# Side-chain replacements in a minibinder against formylmethanofuran dehydrogenase subunit D

The target was subunit D of formylmethanofuran dehydrogenase, an enzyme of methane-producing archaea. The site comprised several strands, the loops beside them and part of a helix.

Target sequence: MTLNAILITGRTINQGATIENKTSSDYQEATAYCELNPKDIGILGISPGSRVLVKTDHGDVVVKLKENIGNPDGMAFIPMGPWANAVVDPDTKGCGMPGFKGIPARIEPTDKKVLLMKELIARYK

Starting binder, 63 residues: SEVEEYLASLSADERDLLYRMADEVYRDARAGELTSIDPNLTLEQFYEKHGDSFVRWFARMMQ

Computed backbone of the complex, before any changes:
Amino acid sequence: MTLNAILITGRTINQGATIENKTSSDYQEATAYCELNPKDIGILGISPGSRVLVKTDHGDVVVKLKENIGNPDGMAFIPMGPWANAVVDPDTKGCGMPGFKGIPARIEPTDKKVLLMKELIARYK
Amino acid sequence: SEVEEYLASLSADERDLLYRMADEVYRDARAGELTSIDPNLTLEQFYEKHGDSFVRWFARMMQ
């Protein structure tokens, strides 16, 4: 099942704690996810922790699904970072900044792997 | 309420950003482009149903 949503990116507390080692597994866990509320996760028909493919006009990326009851219906959130950069406007990169706009996104379950940061960088050089 | 207190605390620029984001979501919902939001809501119904959660999420994002 595909979910059509508005994607927003922004900085998180956990990513701030791990930013000194952007290649660490802790940094990847703090940034390589997409948050949705329980209702929107139910539309996808999968469990939190499953992998999703997020597609926008700017690209696509595979991340893990994370539940956040605080998200509004129809809003998807990916922390600012290498995985979010695959699906945002490369010129602005400013989805979490004043004046930013939400990005239309299609989100669907996938069996594809979340790329390691090195793989992600190599793909989008 | 907590939402009302937060809204009262925003600068004019922050309030403008909040309403622009909400307006974008509402327009996409009206166009049938969002799976989980009723495309037939009036703007008033949209704010009544989704407004508090949108404000709370905005507050989280602006930290």

Binder helices 2 and 3 lay against a largely nonpolar patch formed by target I6, I8, P72, M75, F77 and F100, while the loop between them ran alongside target L3 to A5. All structures and outcomes here were computed rather than measured, and real binding may differ. Each trial applied replacements to the working design, the best binder up to that point.

## The binder loop and helix 2

Trial 1 combined E33R and T35I. Binder E33 had only grazed target N4, whereas T35 had packed on target L3 and I43 and hydrogen-bonded to the N4 backbone. The predicted interface was far worse than that of the working design, and the pair was discarded. No reliable binding mode emerged. Isoleucine lacks threonine's hydroxyl, which may have mattered, but the two effects could not be separated.

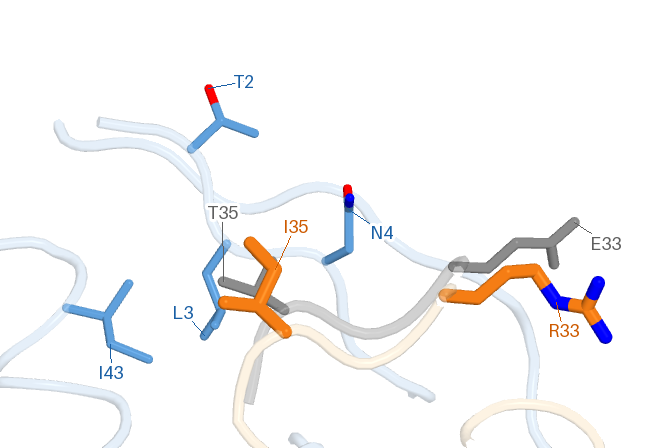
T35I and E33R near target T2, L3, N4 and I43, with old side chains in gray, new ones in orange and target residues in blue. Each close-up shows one of several predicted models, with close polar atoms joined by dashes; only those that persist from model to model count as bonds in the text.

Trial 2 made E24F in helix 2, where the glutamate had hydrogen-bonded to the backbone of target G102. The variant was predicted to come out about level with the working design and was not kept. The ring packed on target I6 and G102, and binder F58 reached target F100. The added packing may have just offset the lost hydrogen bond.

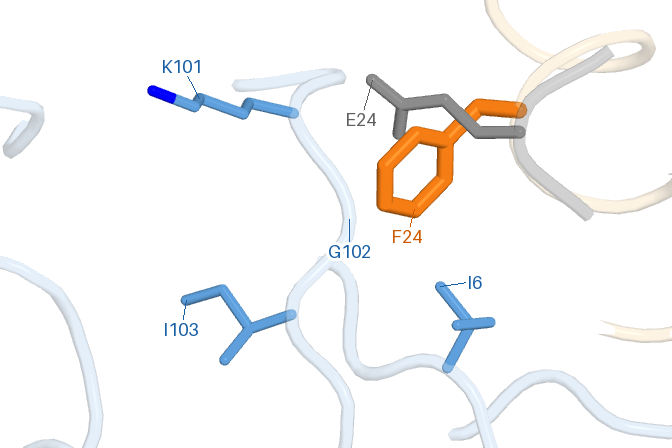
E24F beside target I6, K101, G102 and I103.

Trial 3 paired E24Q with T35D, changing the binder residues that hydrogen-bonded to target G102 and N4, respectively. The pair was roughly neutral for predicted binding and was set aside. Glutamine preserved the bond to G102. Aspartate kept the bonds to the N4 backbone and added one to its side chain, perhaps compensating for lost packing on target L3 and I43.

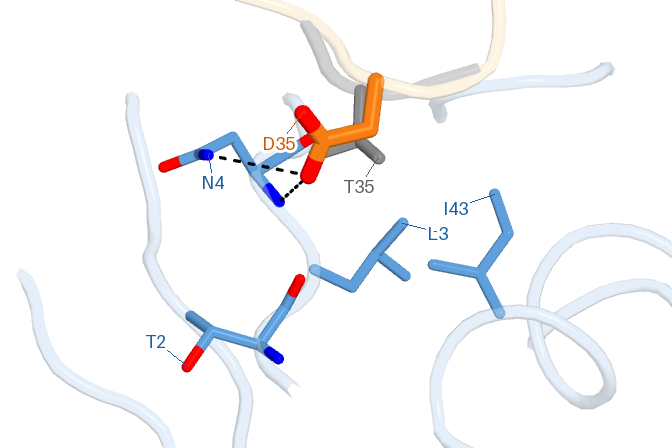
T35D beside target T2, L3, N4 and I43.

Trial 4 introduced M21V at a helix 2 position that had packed on target F100. The variant outperformed the working design as a predicted binder and took its place. Valine still touched F100, and binder F58, M61 and M62 now joined it. The shorter side chain probably left room for helix 3 to close around the target's aromatic ring.

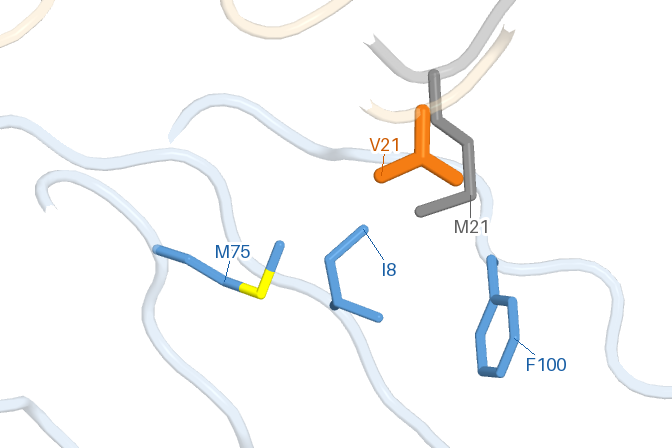
M21V with target I8, M75 and F100.

## The nonpolar patch and its flanks

Trial 5 combined S53A and W57F in helix 3. Binder S53 had rested on target P72, and W57 on target I8, P72, M75 and F100. The pair boosted predicted affinity and was carried forward. Both positions kept their partners, F57 added target N71 and F77, and binder M61 reached target I8. Binder E24 lost its hydrogen bond, while D28 and F54 lost contact with target I6 and P72, respectively. The smaller ring may have seated more deeply, although alanine, which favors helices and suits a nonpolar neighbor, could also have contributed.

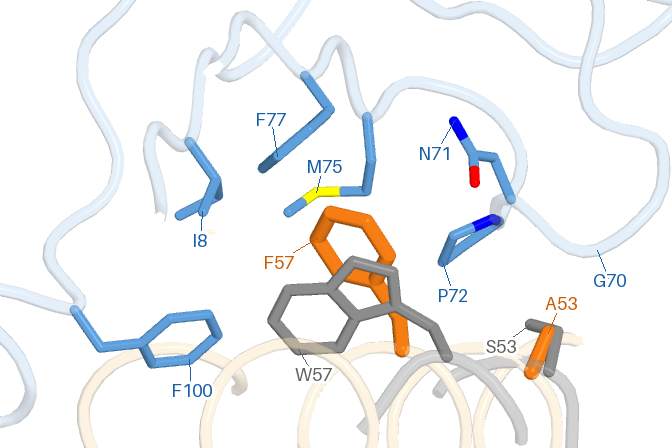
W57F and S53A with target I8, G70, N71, P72, M75, F77 and F100.

Trial 6 made E24W and L34M. Binder E24 by then only brushed target G102, while L34 packed on target A5 and I6. The modelled interface was far poorer than that of the working design, so neither was retained. The binder could not be placed with confidence. Tryptophan may have been too bulky, or flexible methionine may have anchored the loop less well than leucine.

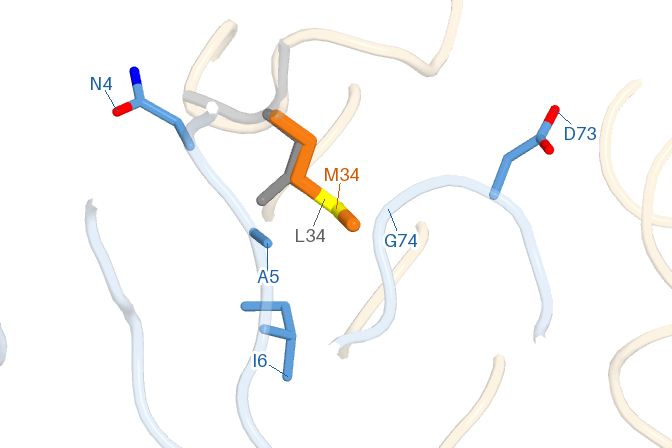
L34M near target N4, A5, I6, D73 and G74.

Trial 7 introduced F58L, replacing a helix 3 ring that had packed on target F100. The variant was expected to fall behind the working design and was dropped. Leucine made no lasting contact with the target. This suggested that nonpolar character alone was insufficient here, and that the reach and flat face of phenylalanine were useful.

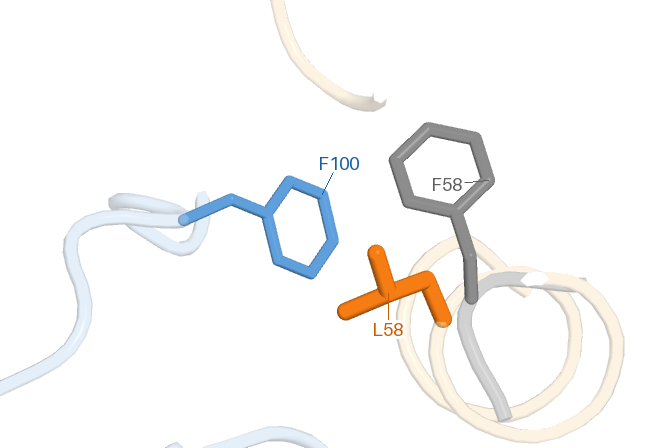
F58L and target F100.

Trial 8 combined I37K and F57N. Binder I37 had lain against target D73, and F57 had occupied the middle of the nonpolar patch. The pair amounted to a large downgrade in predicted binding and was rejected. The model found no dependable arrangement, and so gave no evidence of a salt bridge between the lysine and D73. A small polar residue at 57 would plausibly leave the patch poorly covered, though either replacement could have been responsible.

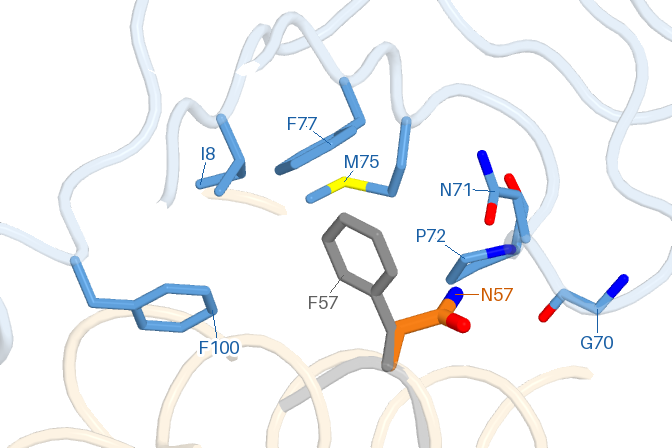
F57N, overlaid on the earlier design's pose, with target I8, G70, N71, P72, M75, F77 and F100.

Trial 9 made V21T and S36Y. Binder V21 had packed on target F100, and S36 had hydrogen-bonded to target K39, D40 and G74. The working design remained by far the better predicted binder, and the variant's placement was uncertain. Tyrosine was probably too large to reproduce serine's close polar contacts, and threonine would also have brought a hydroxyl into the nonpolar cluster around F100.

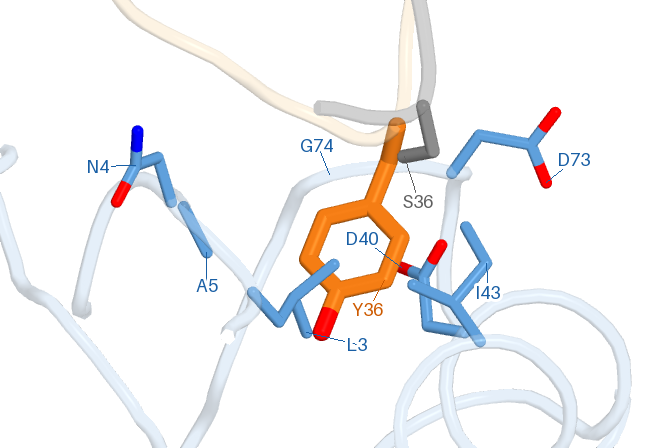
S36Y, overlaid on the earlier design's pose, with target L3, N4, A5, D40, I43, D73 and G74.

Trial 10 paired D23E with F57W. Binder D23 had no consistent target partner, whereas F57 spanned target I8, N71, P72, M75, F77 and F100. The pair severely compromised predicted affinity and was discarded. E23 also stayed clear of the target. Tryptophan touched only I8, P72 and M75, and binder M61 lost target I8, although binder D28, F54 and M62 regained contacts. The larger ring was the likelier cause, consistent with the reading of trial 5, but it was not tested alone.

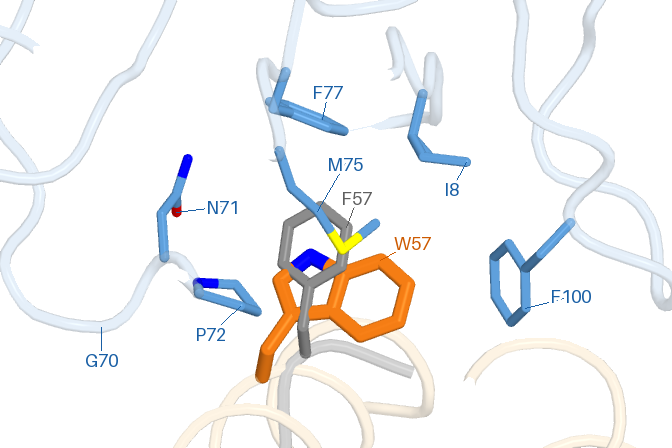
F57W among target I8, G70, N71, P72, M75, F77 and F100.

## The loop and the end of helix 3

Trial 11 introduced T35L at the loop position that hydrogen-bonded to target N4 and packed on target L3 and I43. The computed interface was much worse than that of the working design, which was retained. Leucine kept only the I43 contact, and the backbone pairing between position 35 and N4 disappeared. New bonds from binder E33 to N4 and packing of binder V25 on target M75 did not make up for it. Alongside the threonine, aspartate and isoleucine results, this suggested that a small, hydrogen-bonding side chain helped hold the loop against the target strand.

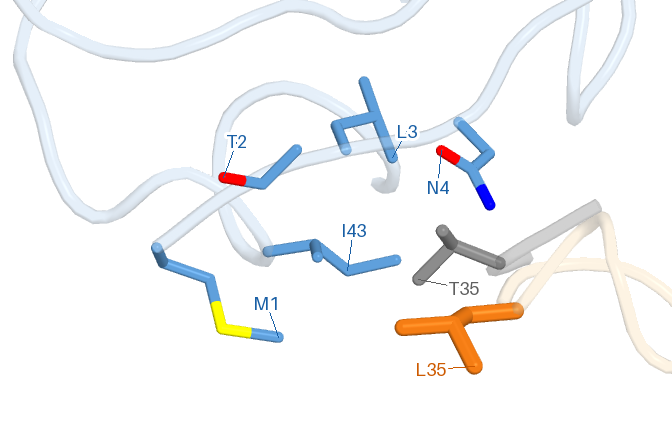
T35L beside target M1, T2, L3, N4 and I43.

Trial 12 combined S36G and F57W. The serine had bonded to target K39, D40 and G74, and the phenylalanine had covered the nonpolar patch. The variant was predicted to finish far behind the working design and was not adopted. It had no well-defined bound position. Glycine removed a hydroxyl and may have loosened the loop, but F57W had already featured in a large loss, so the cost of S36G remained unknown.

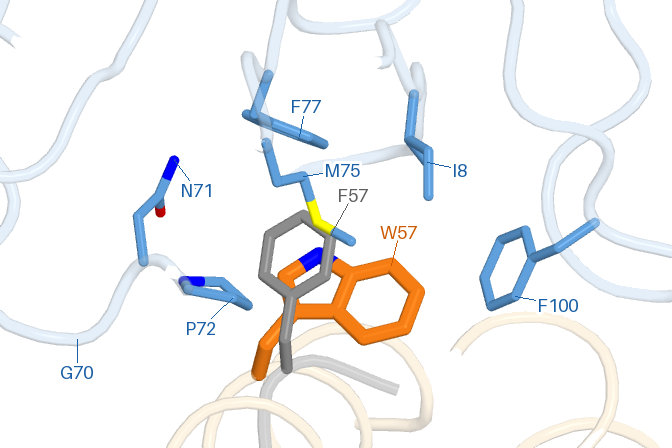
F57W with target I8, G70, N71, P72, M75, F77 and F100.

Trial 13 made E33H and F58H. Binder E33 had only skirted target N4, and F58 had packed on target F100. The pair was a downgrade for modelled binding and was dropped. Both histidines kept these contacts, and binder D28 and F54 regained target I6 and P72, respectively. The contacts therefore did not explain the decline, though a smaller, more polar ring at 58 may have been a poorer partner for F100.

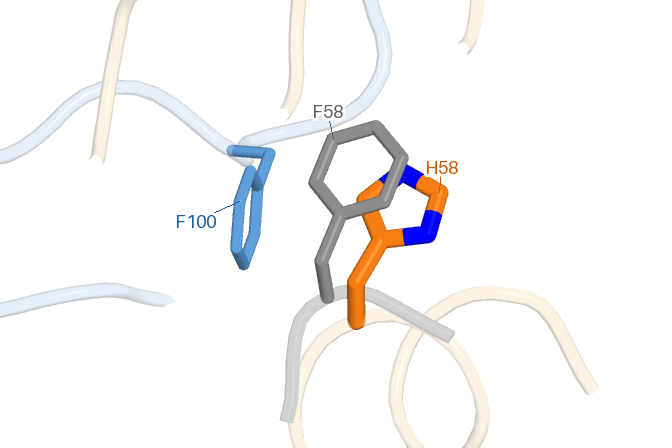
F58H and target F100.

Trial 14 introduced Q63I at the binder's C-terminus, where glutamine had made no persistent target contact. The working design was expected to remain the better binder and was kept. Isoleucine packed on target I13, and binder V25 reached target M75. These additions offered no explanation for the result, but they showed that more contacts need not mean a better prediction.

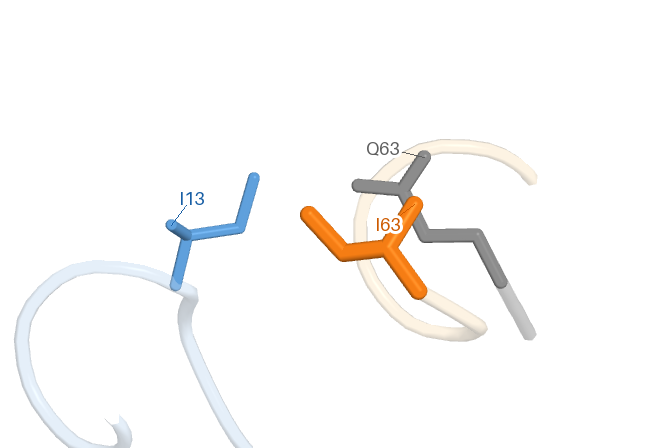
Q63I and target I13.

## The rim and center of the site

Trial 15 paired E24S with I37R. Binder E24 had lightly touched target G102, and I37 had packed on target D73. The pair sharply reduced predicted affinity and was rejected. No trustworthy complex was obtained. Both trials placing a positive charge at 37 had now fared badly, hinting that compact packing mattered more than charge pairing with D73, although each included a second replacement.

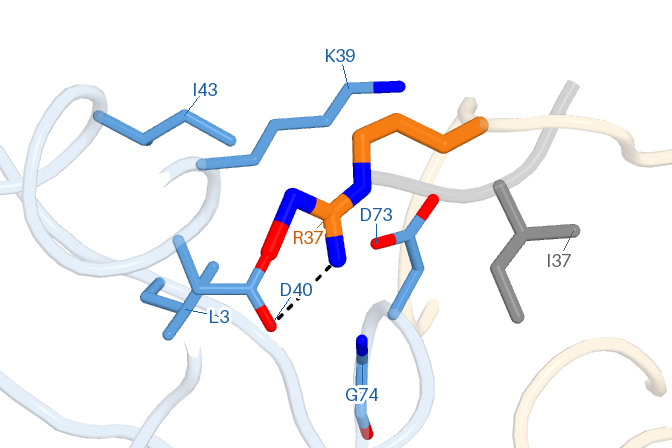
I37R near target L3, K39, D40, I43, D73 and G74.

Trial 16 combined F57Y and M62F. Binder F57 had sat among target I8, N71, P72, M75, F77 and F100, and M62 had packed on target M97. The predicted interface fell far short of the working design's, and the pair was discarded. The binding mode was unresolved. Tyrosine's hydroxyl may have been hard to bury in the patch, or a rigid ring at 62 may have fitted less well than methionine.

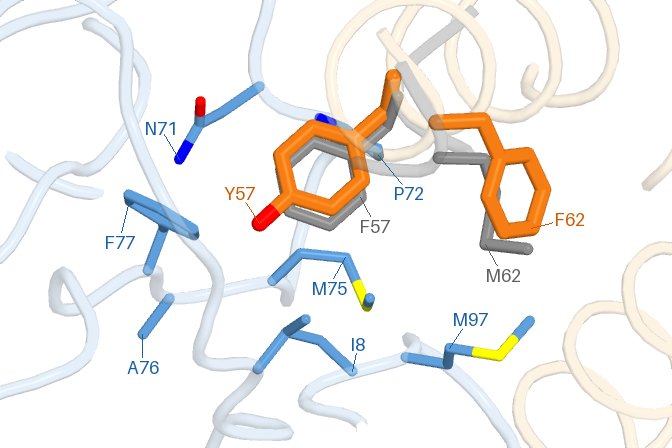
F57Y and M62F with target I8, N71, P72, M75, A76, F77 and M97.

Trial 17 made E24M and E33R, replacing binder glutamates that had only marginal contact with target G102 and N4, respectively. The variant was predicted to come out ahead of the working design and replaced it. Methionine packed on target G102 and P104, while arginine still only grazed N4. The new packing was a plausible cause, but the shift toward positive charge could also have helped. That E33R was tolerated here pointed to T35I as the likelier problem in trial 1.

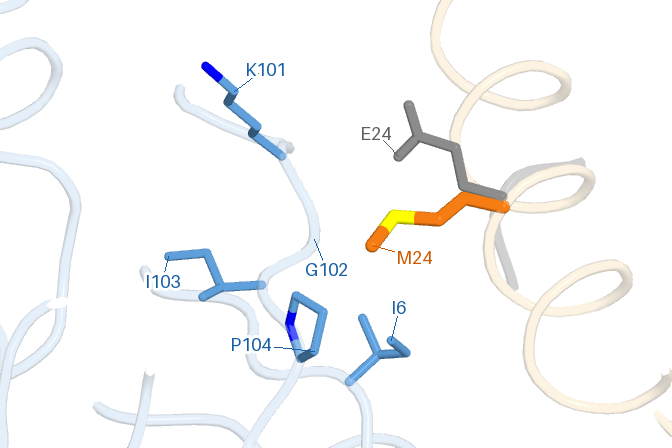
E24M beside target I6, K101, G102, I103 and P104.

## The interface as a whole

The best design overall came from trial 17 and carried M21V, E24M, E33R, S53A and W57F. Its interface was confidently modelled, and it was predicted to bind far better than the starting design.

Final binder: SEVEEYLASLSADERDLLYRVADMVYRDARAGRLTSIDPNLTLEQFYEKHGDAFVRFFARMMQ

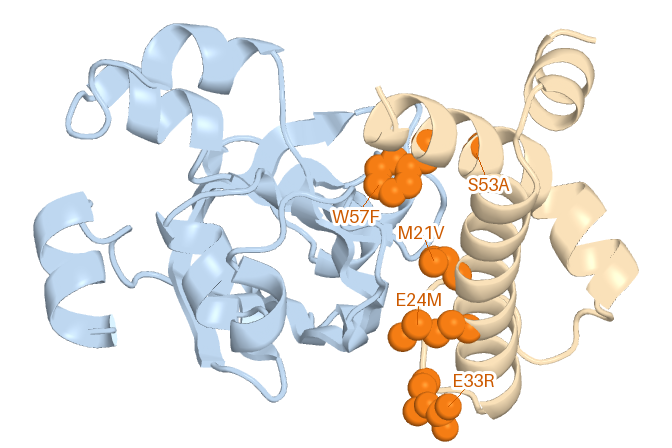
The final complex, with the target in pale blue, the binder in pale orange and side chains that differ from the start as orange spheres.

The predictions favored close-fitting nonpolar side chains over the target's central patch. Phenylalanine at binder 57 covered target I8, P72, M75 and F77, with binder A53 and M61 alongside. Target F100 was best served by a compact valine at binder 21 and phenylalanine at 58, supported by binder L17 and F54. At the rim, methionine at binder 24 reached target G102 and P104, and binder R60 kept its salt bridge to target E35 and hydrogen bond to target N71.

In the binder loop, the predictions favored small polar residues, threonine or aspartate at 35 to pair with target N4 and serine at 36 to bond to target K39, D40 and G74, flanked by nonpolar L34 and I37. Single replacements argued against leucine at binder 35 or 58 and isoleucine at 63. Paired replacements argued, less directly, against larger or more polar residues at 57, tyrosine or glycine at 36, and a positive charge at 37.